Nanobody substitutions against a bacterial VRR-NUC domain-containing protein

A loop phenylalanine was the most distinctive residue of this site on a bacterial VRR-NUC domain-containing protein, lying between acidic loop residues and a partly hydrophobic helical surface. All structures and effects described here came from comparing computed models of the interface, and none was measured.

Target sequence: MASQKHQFIVGLVIKKIRQAGYEITAVDGKYPGLLGDKLPTPPTVLRHRPDVVGINEAGQVCIGEAKTEEDAFSKRTIEQIDDFSMLELNGFLCELTIGVPADIKTAFVSLLRSYGFISRKNINVFYVPSEIISDKTTKF

Starting nanobody: EVQLVESGGGVVQPGGSLRLSCVASRIDSSINIMAWYRQTPGNQRDWLATILIDGITVYADSVKGRFTVSRDNAKNTVYLQMNSLRPEDTALYYCRDEISEYWGQGTLVTVSS

Predicted starting complex, target first:
């Protein structure tokens, strides 16, 4: 179940992944301004369904996730990061791109450090300024 | 297994304060990521605040500046200090261990004039 804030961050994750050279092949939800037609929903990968899946011309897979303040510090999040960052497909370790509100950056870095994820170089986290999220919510 | 027991709820006037406690019944001090939620009848539980084992905290916008979460790891206890209470803060308040996914039974807070 995706909140409006979560959906906004997924949209930014999509843009980030495409900027990195991936074509989006599956997404959970509708993003007509970014993707046009609805793509298929991602399959469950190990324990969890990703928000976004993309693939580049070399066959490397990228998984995208959006987190909000209320779900970022959960068992589900820890499992998703572990599962998606350890996945190897087509001879490549998958890239994991995570969008997170900037207001929780210090806490999220602490989570990554506590669970040993900080050393995994295929985890890419970007931080979304809360001013942008709040303005988007009020300007919908 | 973890059993969580909240206490400290009660009736308070608008503008008042309450301090809730959440005691984990496990013998060791391994409470990890703890959170406070609240629920009004007919609604889903709303997340309020989270505290990590190292004491770093995150708050929902609706309570930021009014509520403070803290922990005493030696007592396996998490606290929610609630200040400047409003009638809309009336709810059943729960703590949750985000790793084991256990909930407490809840403690009722009523804010009325």
């Amino acid at each position: 179940m995706a909140s409006q804030k979560h959906q906004f961050i997924v949209g930014l994750v999509i843009k980030k992944i495409r900027q990195a050279g991936y074509e989006i092949t599956a997404v959970d939800g509708k993003y007509p301004g970014l993707l046009g037609d609805k793509l298929p929903t991602p399959p469950t990968v190990l324990r969890h369904r990703p928000d976004v899946v993309g693939i580049n011309e070399a066959g490397q897979v990228c998984i995208g996730e959006a987190k909000t303040e209320e779900d970022a510090f959960s068992k589900r999040t820890i499992e998703q990061i572990d599962d998606f960052s350890m996945l190897e497909l087509n001879g490549f370790l998958c890239e994991l791109t995570i969008g997170v509100p900037a207001d929780i950056k210090t806490a999220f870095v602490s989570l990554l450090r506590s669970y040993g994820f900080i050393s995994r170089k295929n985890i890419n986290v970007f931080y979304v300024p809360s001013e942008i999220i709040s303005d988007k919510t009020t300007k919908f | 297994e973890v059993q969580l027991v909240e206490s400290g709820g009660g009736v308070v006037q608008p503008g008042g304060s309450l301090r809730l406690s959440c005691v984990a019944s496990r013998i060791d001090s391994s409470i990890n990521i703890m959170a406070w939620y609240r629920q009004t009848p007919g609604n889903q539980r709303d997340w309020l605040a989270t505290i990590l084992i190292d004491g770093i905290t995150v708050y929902a916008d609706s309570v930021k500046g009014r509520f403070t979460v803290s922990r005493d790891n030696a007592k396996n206890t998490v606290y929610l200090q609630m200040n400047s209470l409003r009638p809309e803060d009336t709810a059943l308040y729960y703590c949750r261990d985000e790793i084991s996914e256990y909930w407490g039974q809840g403690t009722l807070v009523t804010v009325s004039s």

Numbering runs sequentially along each chain and follows no antibody scheme. At the start, binder I33 in CDR1 and T50, L52 and V58 in CDR2 surrounded the phenylalanine, target F73, while framework W47 lay against target E69 and E70. Each candidate was made from the best design so far, called the template.

The L52M/D54Y/I99T candidate was predicted to perform far worse than the template. Binder L52 had rested on target F73 and A107, binder D54 had hydrogen-bonded to target S110, and I99 in CDR3 had grazed target K75, I78 and Y115. The candidate could not be placed reliably, so no new contacts explained the loss.

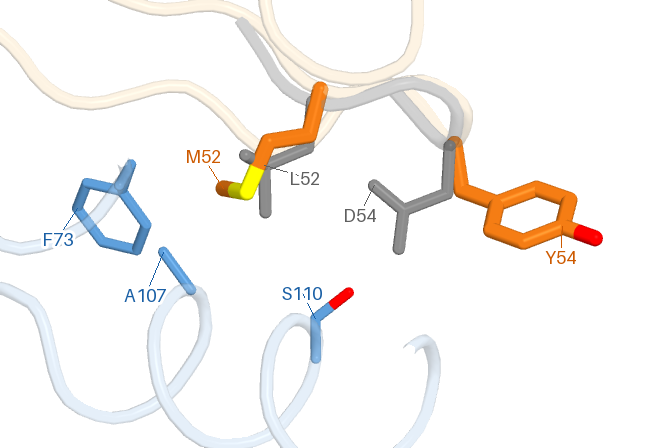
L52M/D54Y overlaid on the template's pose near target F73, A107 and S110, with old side chains gray, new ones orange and target residues blue. The close-ups each come from a single predicted structure, whose polar contacts are dashed; a bond that most other predictions lack is treated as absent in the text.

As a result of L52I/E98R/I99T, much predicted affinity was lost. Isoleucine moved the side-chain branch beside target F73, and arginine reversed the charge at binder position 98, whose backbone had bonded to that of target K75. No dependable pose emerged, and the substitutions' effects could not be separated.

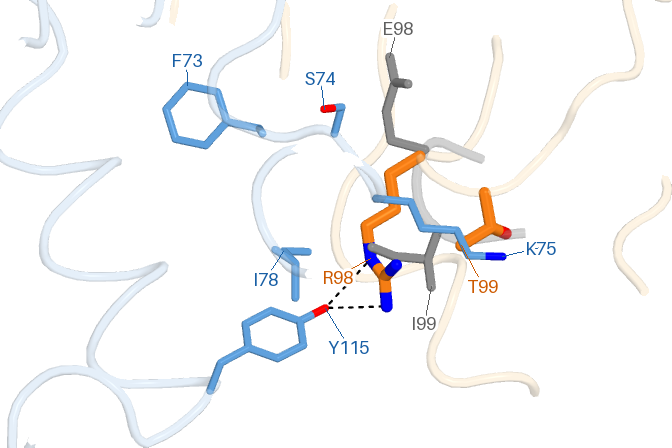
E98R/I99T with target F73, S74, K75, I78 and Y115.

I33V/L52E/D54E made the nanobody bind far worse in the prediction, leaving its placement uncertain. Valine shortened one side chain touching target F73, while binder E52 put a charge where leucine had covered that ring. Burying a carboxylate there would plausibly be costly.

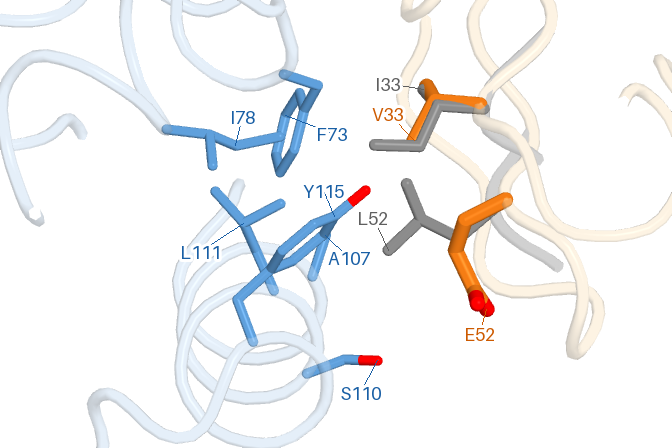
L52E/I33V overlaid on the template's pose near target F73, A107 and L111.

The I33P/V58G form was also computed to perform far worse than the template, with no trustworthy pose. Both original residues had touched target F73, and binder V58 had also reached target E69 and I104. Proline constrains the backbone and glycine loosens it, so loop shape may have suffered along with packing.

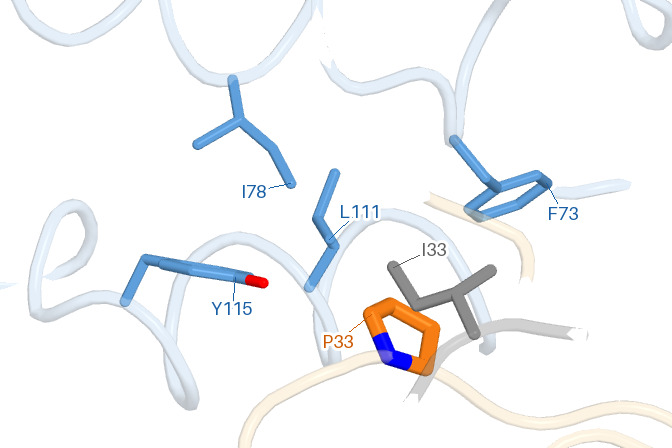
I33P with target F73, I78, L111 and Y115.

With I33V/D54E/V58D, predicted affinity fell steeply, and the complex was poorly defined. In the template's arrangement, binder D58 would have faced acidic E69 and hydrophobic F73 and I104 on the target. That looked a poor match, although the other substitutions could also have contributed.

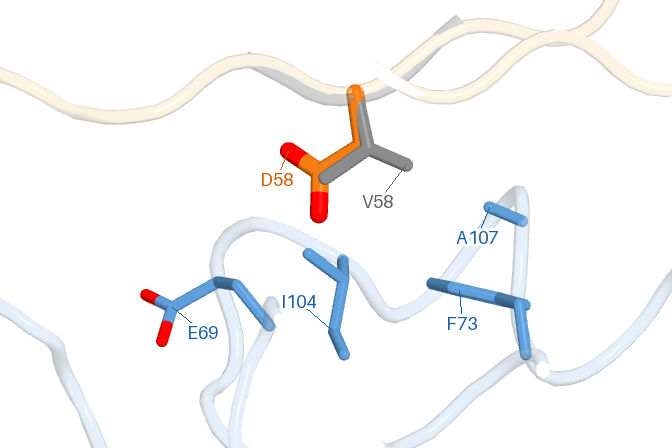
V58D overlaid on the template's pose near target E69, F73, I104 and A107.

With N32R/L52F/D54S, the binder was expected to hold the target far less firmly. The substitutions replaced the hydrogen-bond partners of target Y115 and S110 and brought a bulky ring next to target F73. Crowding was possible, but there was no reliable pose to confirm it.

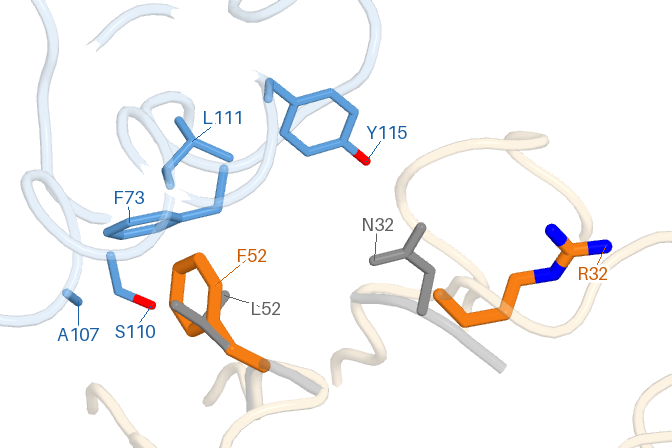
L52F/N32R overlaid on the template's pose near target F73, A107 and Y115.

The V58A/E98R/S100Q candidate was predicted to perform better than the template and replaced it. Binder R98 kept the backbone bond to target K75, added a hydrogen bond to the backbone of target E70 and lay against target S74. Framework Y37 now packed against target E70 and hydrogen-bonded to it. Binder A58 only brushed target F73 and I104, and position 100 had no lasting contact before or after.

The gain came although binder N32 lost its bond to target Y115, binder E101 left target K75, and binder D61 approached the like-charged target D103. Arginine probably suited the acidic loop better than glutamate. It was not tested alone, however, and had not rescued the earlier candidate carrying L52I/I99T.

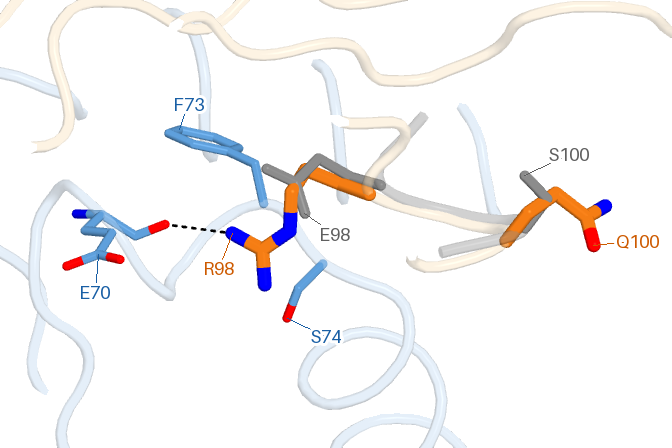
E98R/S100Q with target E70, F73 and S74.

As a result of I31L/R98E, predicted affinity dropped sharply, and no credible pose remained. Binder I31 had made no steady contact, so suspicion fell on removing the arginine and returning a negative charge near target E70. The starting design had accommodated E98, though it still had the fuller packing of V58.

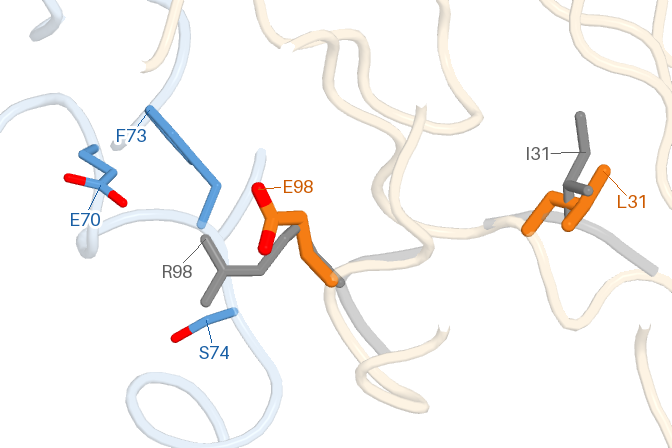
R98E/I31L overlaid on the template's pose near target E70, F73 and S74.

N32R/R98V made the modelled binding far worse. Binder R32 hydrogen-bonded to target Y115 and the S114 backbone and leaned on the tyrosine, which asparagine had only grazed. Binder V98 still touched target S74 but lost the bonds to target E70 and K75. Binder L52 shifted from target F73 to S110, while binder A58 settled against target F73 and I104. The added contacts apparently could not make up for those lost along the target loop.

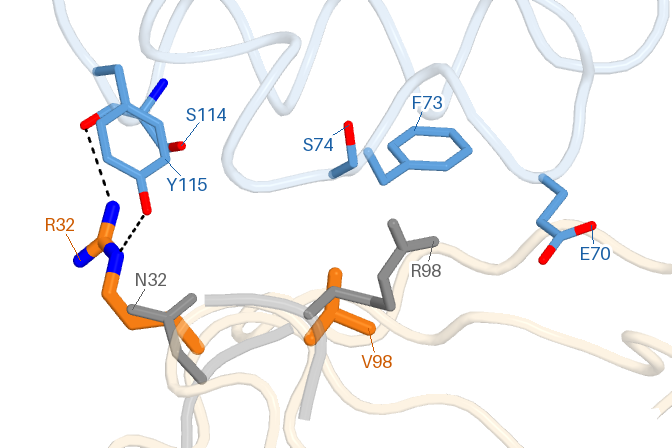
R98V/N32R with target E70, F73, S74, S114 and Y115.

The I33L/L52R/D54E form was predicted to perform far worse than the template and could not be positioned with confidence. Like glutamate before it, arginine at binder position 52 brought charge to the nonpolar surface of target F73 and A107. Neither sign of charge seemed welcome, though both came with substitutions at positions 33 and 54.

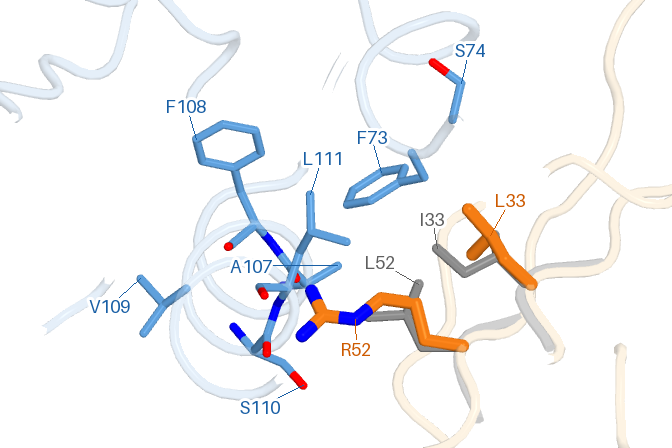
L52R/I33L overlaid on the template's pose near target F73, A107, S110 and L111.

With I33T/T57S, computed affinity fell a long way. Binder T33 scarcely reached target F73, on which isoleucine had packed, whereas position 57 kept its faint contact with target A107. Binder A58 gained packing on target F73 and I104, and binder E101 bonded to the target K75 backbone, without offsetting the loss. The smaller, more polar residue at position 33 was the likelier cause.

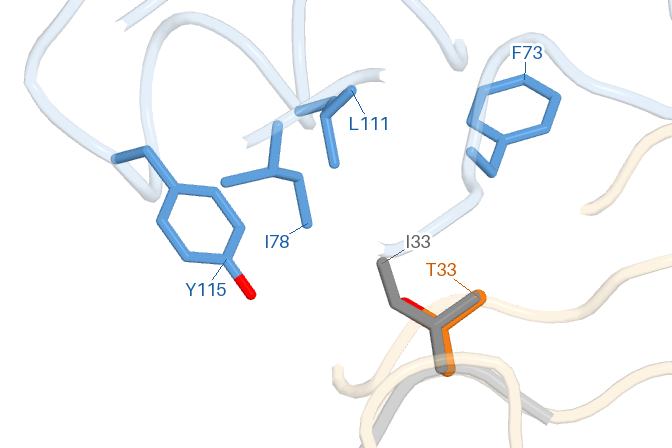
I33T with target F73, I78, L111 and Y115.

With D54G/R96S, the binder was predicted to hold the target much less firmly. Glycine gave up the hydrogen bond to target S110. Binder R96 in CDR3 had only skimmed target E70, yet in this candidate binder Y37 lost its bond and packing with that glutamate, and binder R98 lost its bond to the same residue's backbone. R96 may therefore have supported its neighbours through its charge or shape.

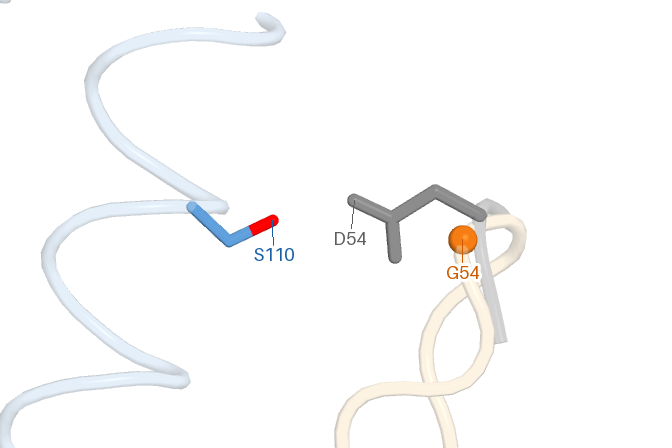
D54G with target S110.

The T50S/R98I/I99P candidate performed far worse than the template in the prediction and had no well-defined pose. Serine removed a methyl group beside target F73, and isoleucine could not offer arginine's side-chain hydrogen bond to target E70. Proline may also have distorted the CDR3 backbone where it paired with target K75.

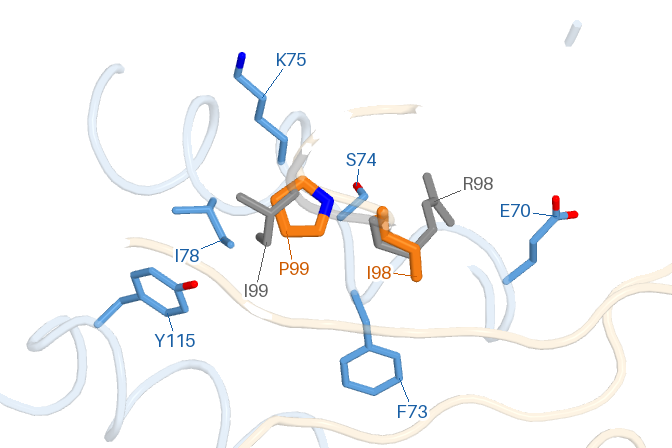
R98I/I99P overlaid on the template's pose near target E70, F73, S74 and K75.

As a result of S30K/I56A, predicted affinity was gained, and this candidate became the template. Binder position 30 in CDR1 had no steady contact as serine or lysine. In CDR2, I56 had lain against target T106 and A107, and alanine kept only A107. Meanwhile, binder L52 gained packing on target L111, and binder A58 on target I104. The smaller side chain may have let CDR2 sit closer to the helix, although an indirect effect of lysine could not be excluded.

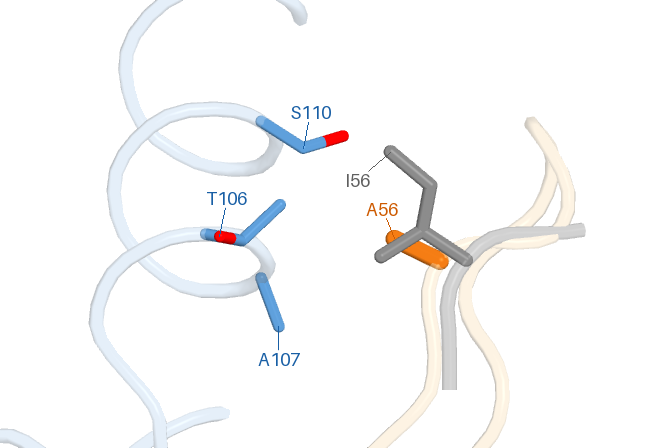
I56A with target T106, A107 and S110.

R96Q/R98T/I99L made the predicted binding far worse. Binder Q96 lost the light contact with target E70, binder T98 merely grazed the target loop without arginine's hydrogen bonds, and binder L99 sat more loosely on target K75 than isoleucine had. Binder I33 also lost its packing on target F73. Binder Y37 again let go of target E70, consistent with a supporting role for R96.

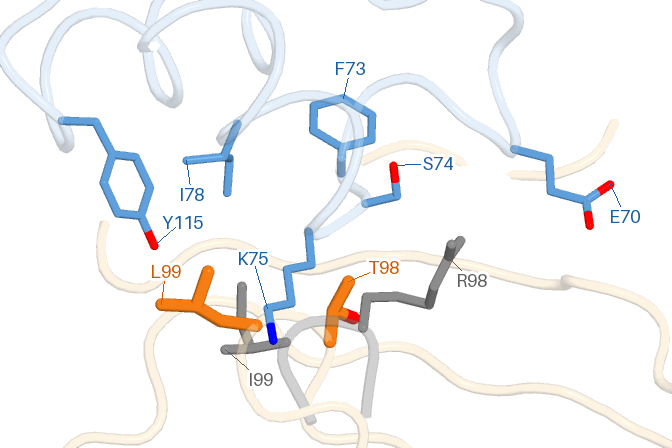
R98T/I99L with target E70, F73, S74, K75, I78 and Y115.

The best design overall carried S30K/I56A/V58A/E98R/S100Q. It had a confidently modelled interface and was predicted to bind far better than the starting nanobody.

Final nanobody: EVQLVESGGGVVQPGGSLRLSCVASRIDSKINIMAWYRQTPGNQRDWLATILIDGATAYADSVKGRFTVSRDNAKNTVYLQMNSLRPEDTALYYCRDRIQEYWGQGTLVTVSS

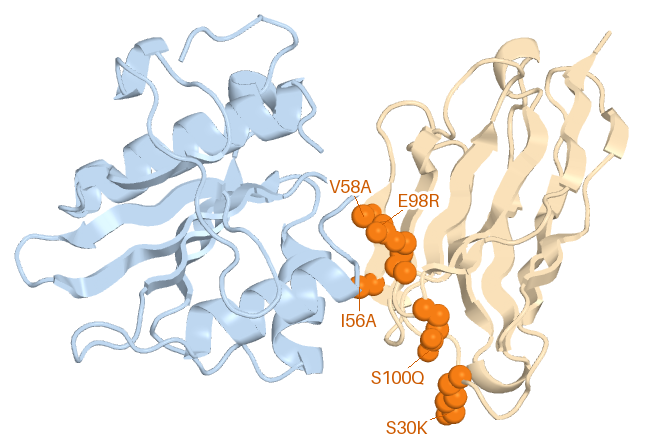
The whole final complex, with the target pale blue, the binder pale orange and side chains that differ from the start as orange spheres.

The predictions favored an uncharged, largely aliphatic cover for target F73, supplied by binder I33, T50, L52 and A58. Alanine at binder positions 56 and 58 suited the surface at target A107 and I104, though each arrived with other substitutions. At the edges of this patch, binder D54 hydrogen-bonded to target S110, and binder K64 formed a salt bridge with target D103, which remained near the like-charged binder D61.

Along the target loop from E69 to K75, the predictions favored arginine at binder position 98, bonding through both side chain and backbone, accompanied by the aromatic Y37 and W47 and by R96 and I99. They disfavored candidates that put charge into the cover over target F73, shrank or reshaped binder I33 or L52, replaced D54, introduced proline or glycine into the contact loops, or removed R96 or R98. Because these substitutions always came in combinations, the evidence spoke more strongly for preserving both the hydrophobic cover and the loop's hydrogen bonds than against any single replacement.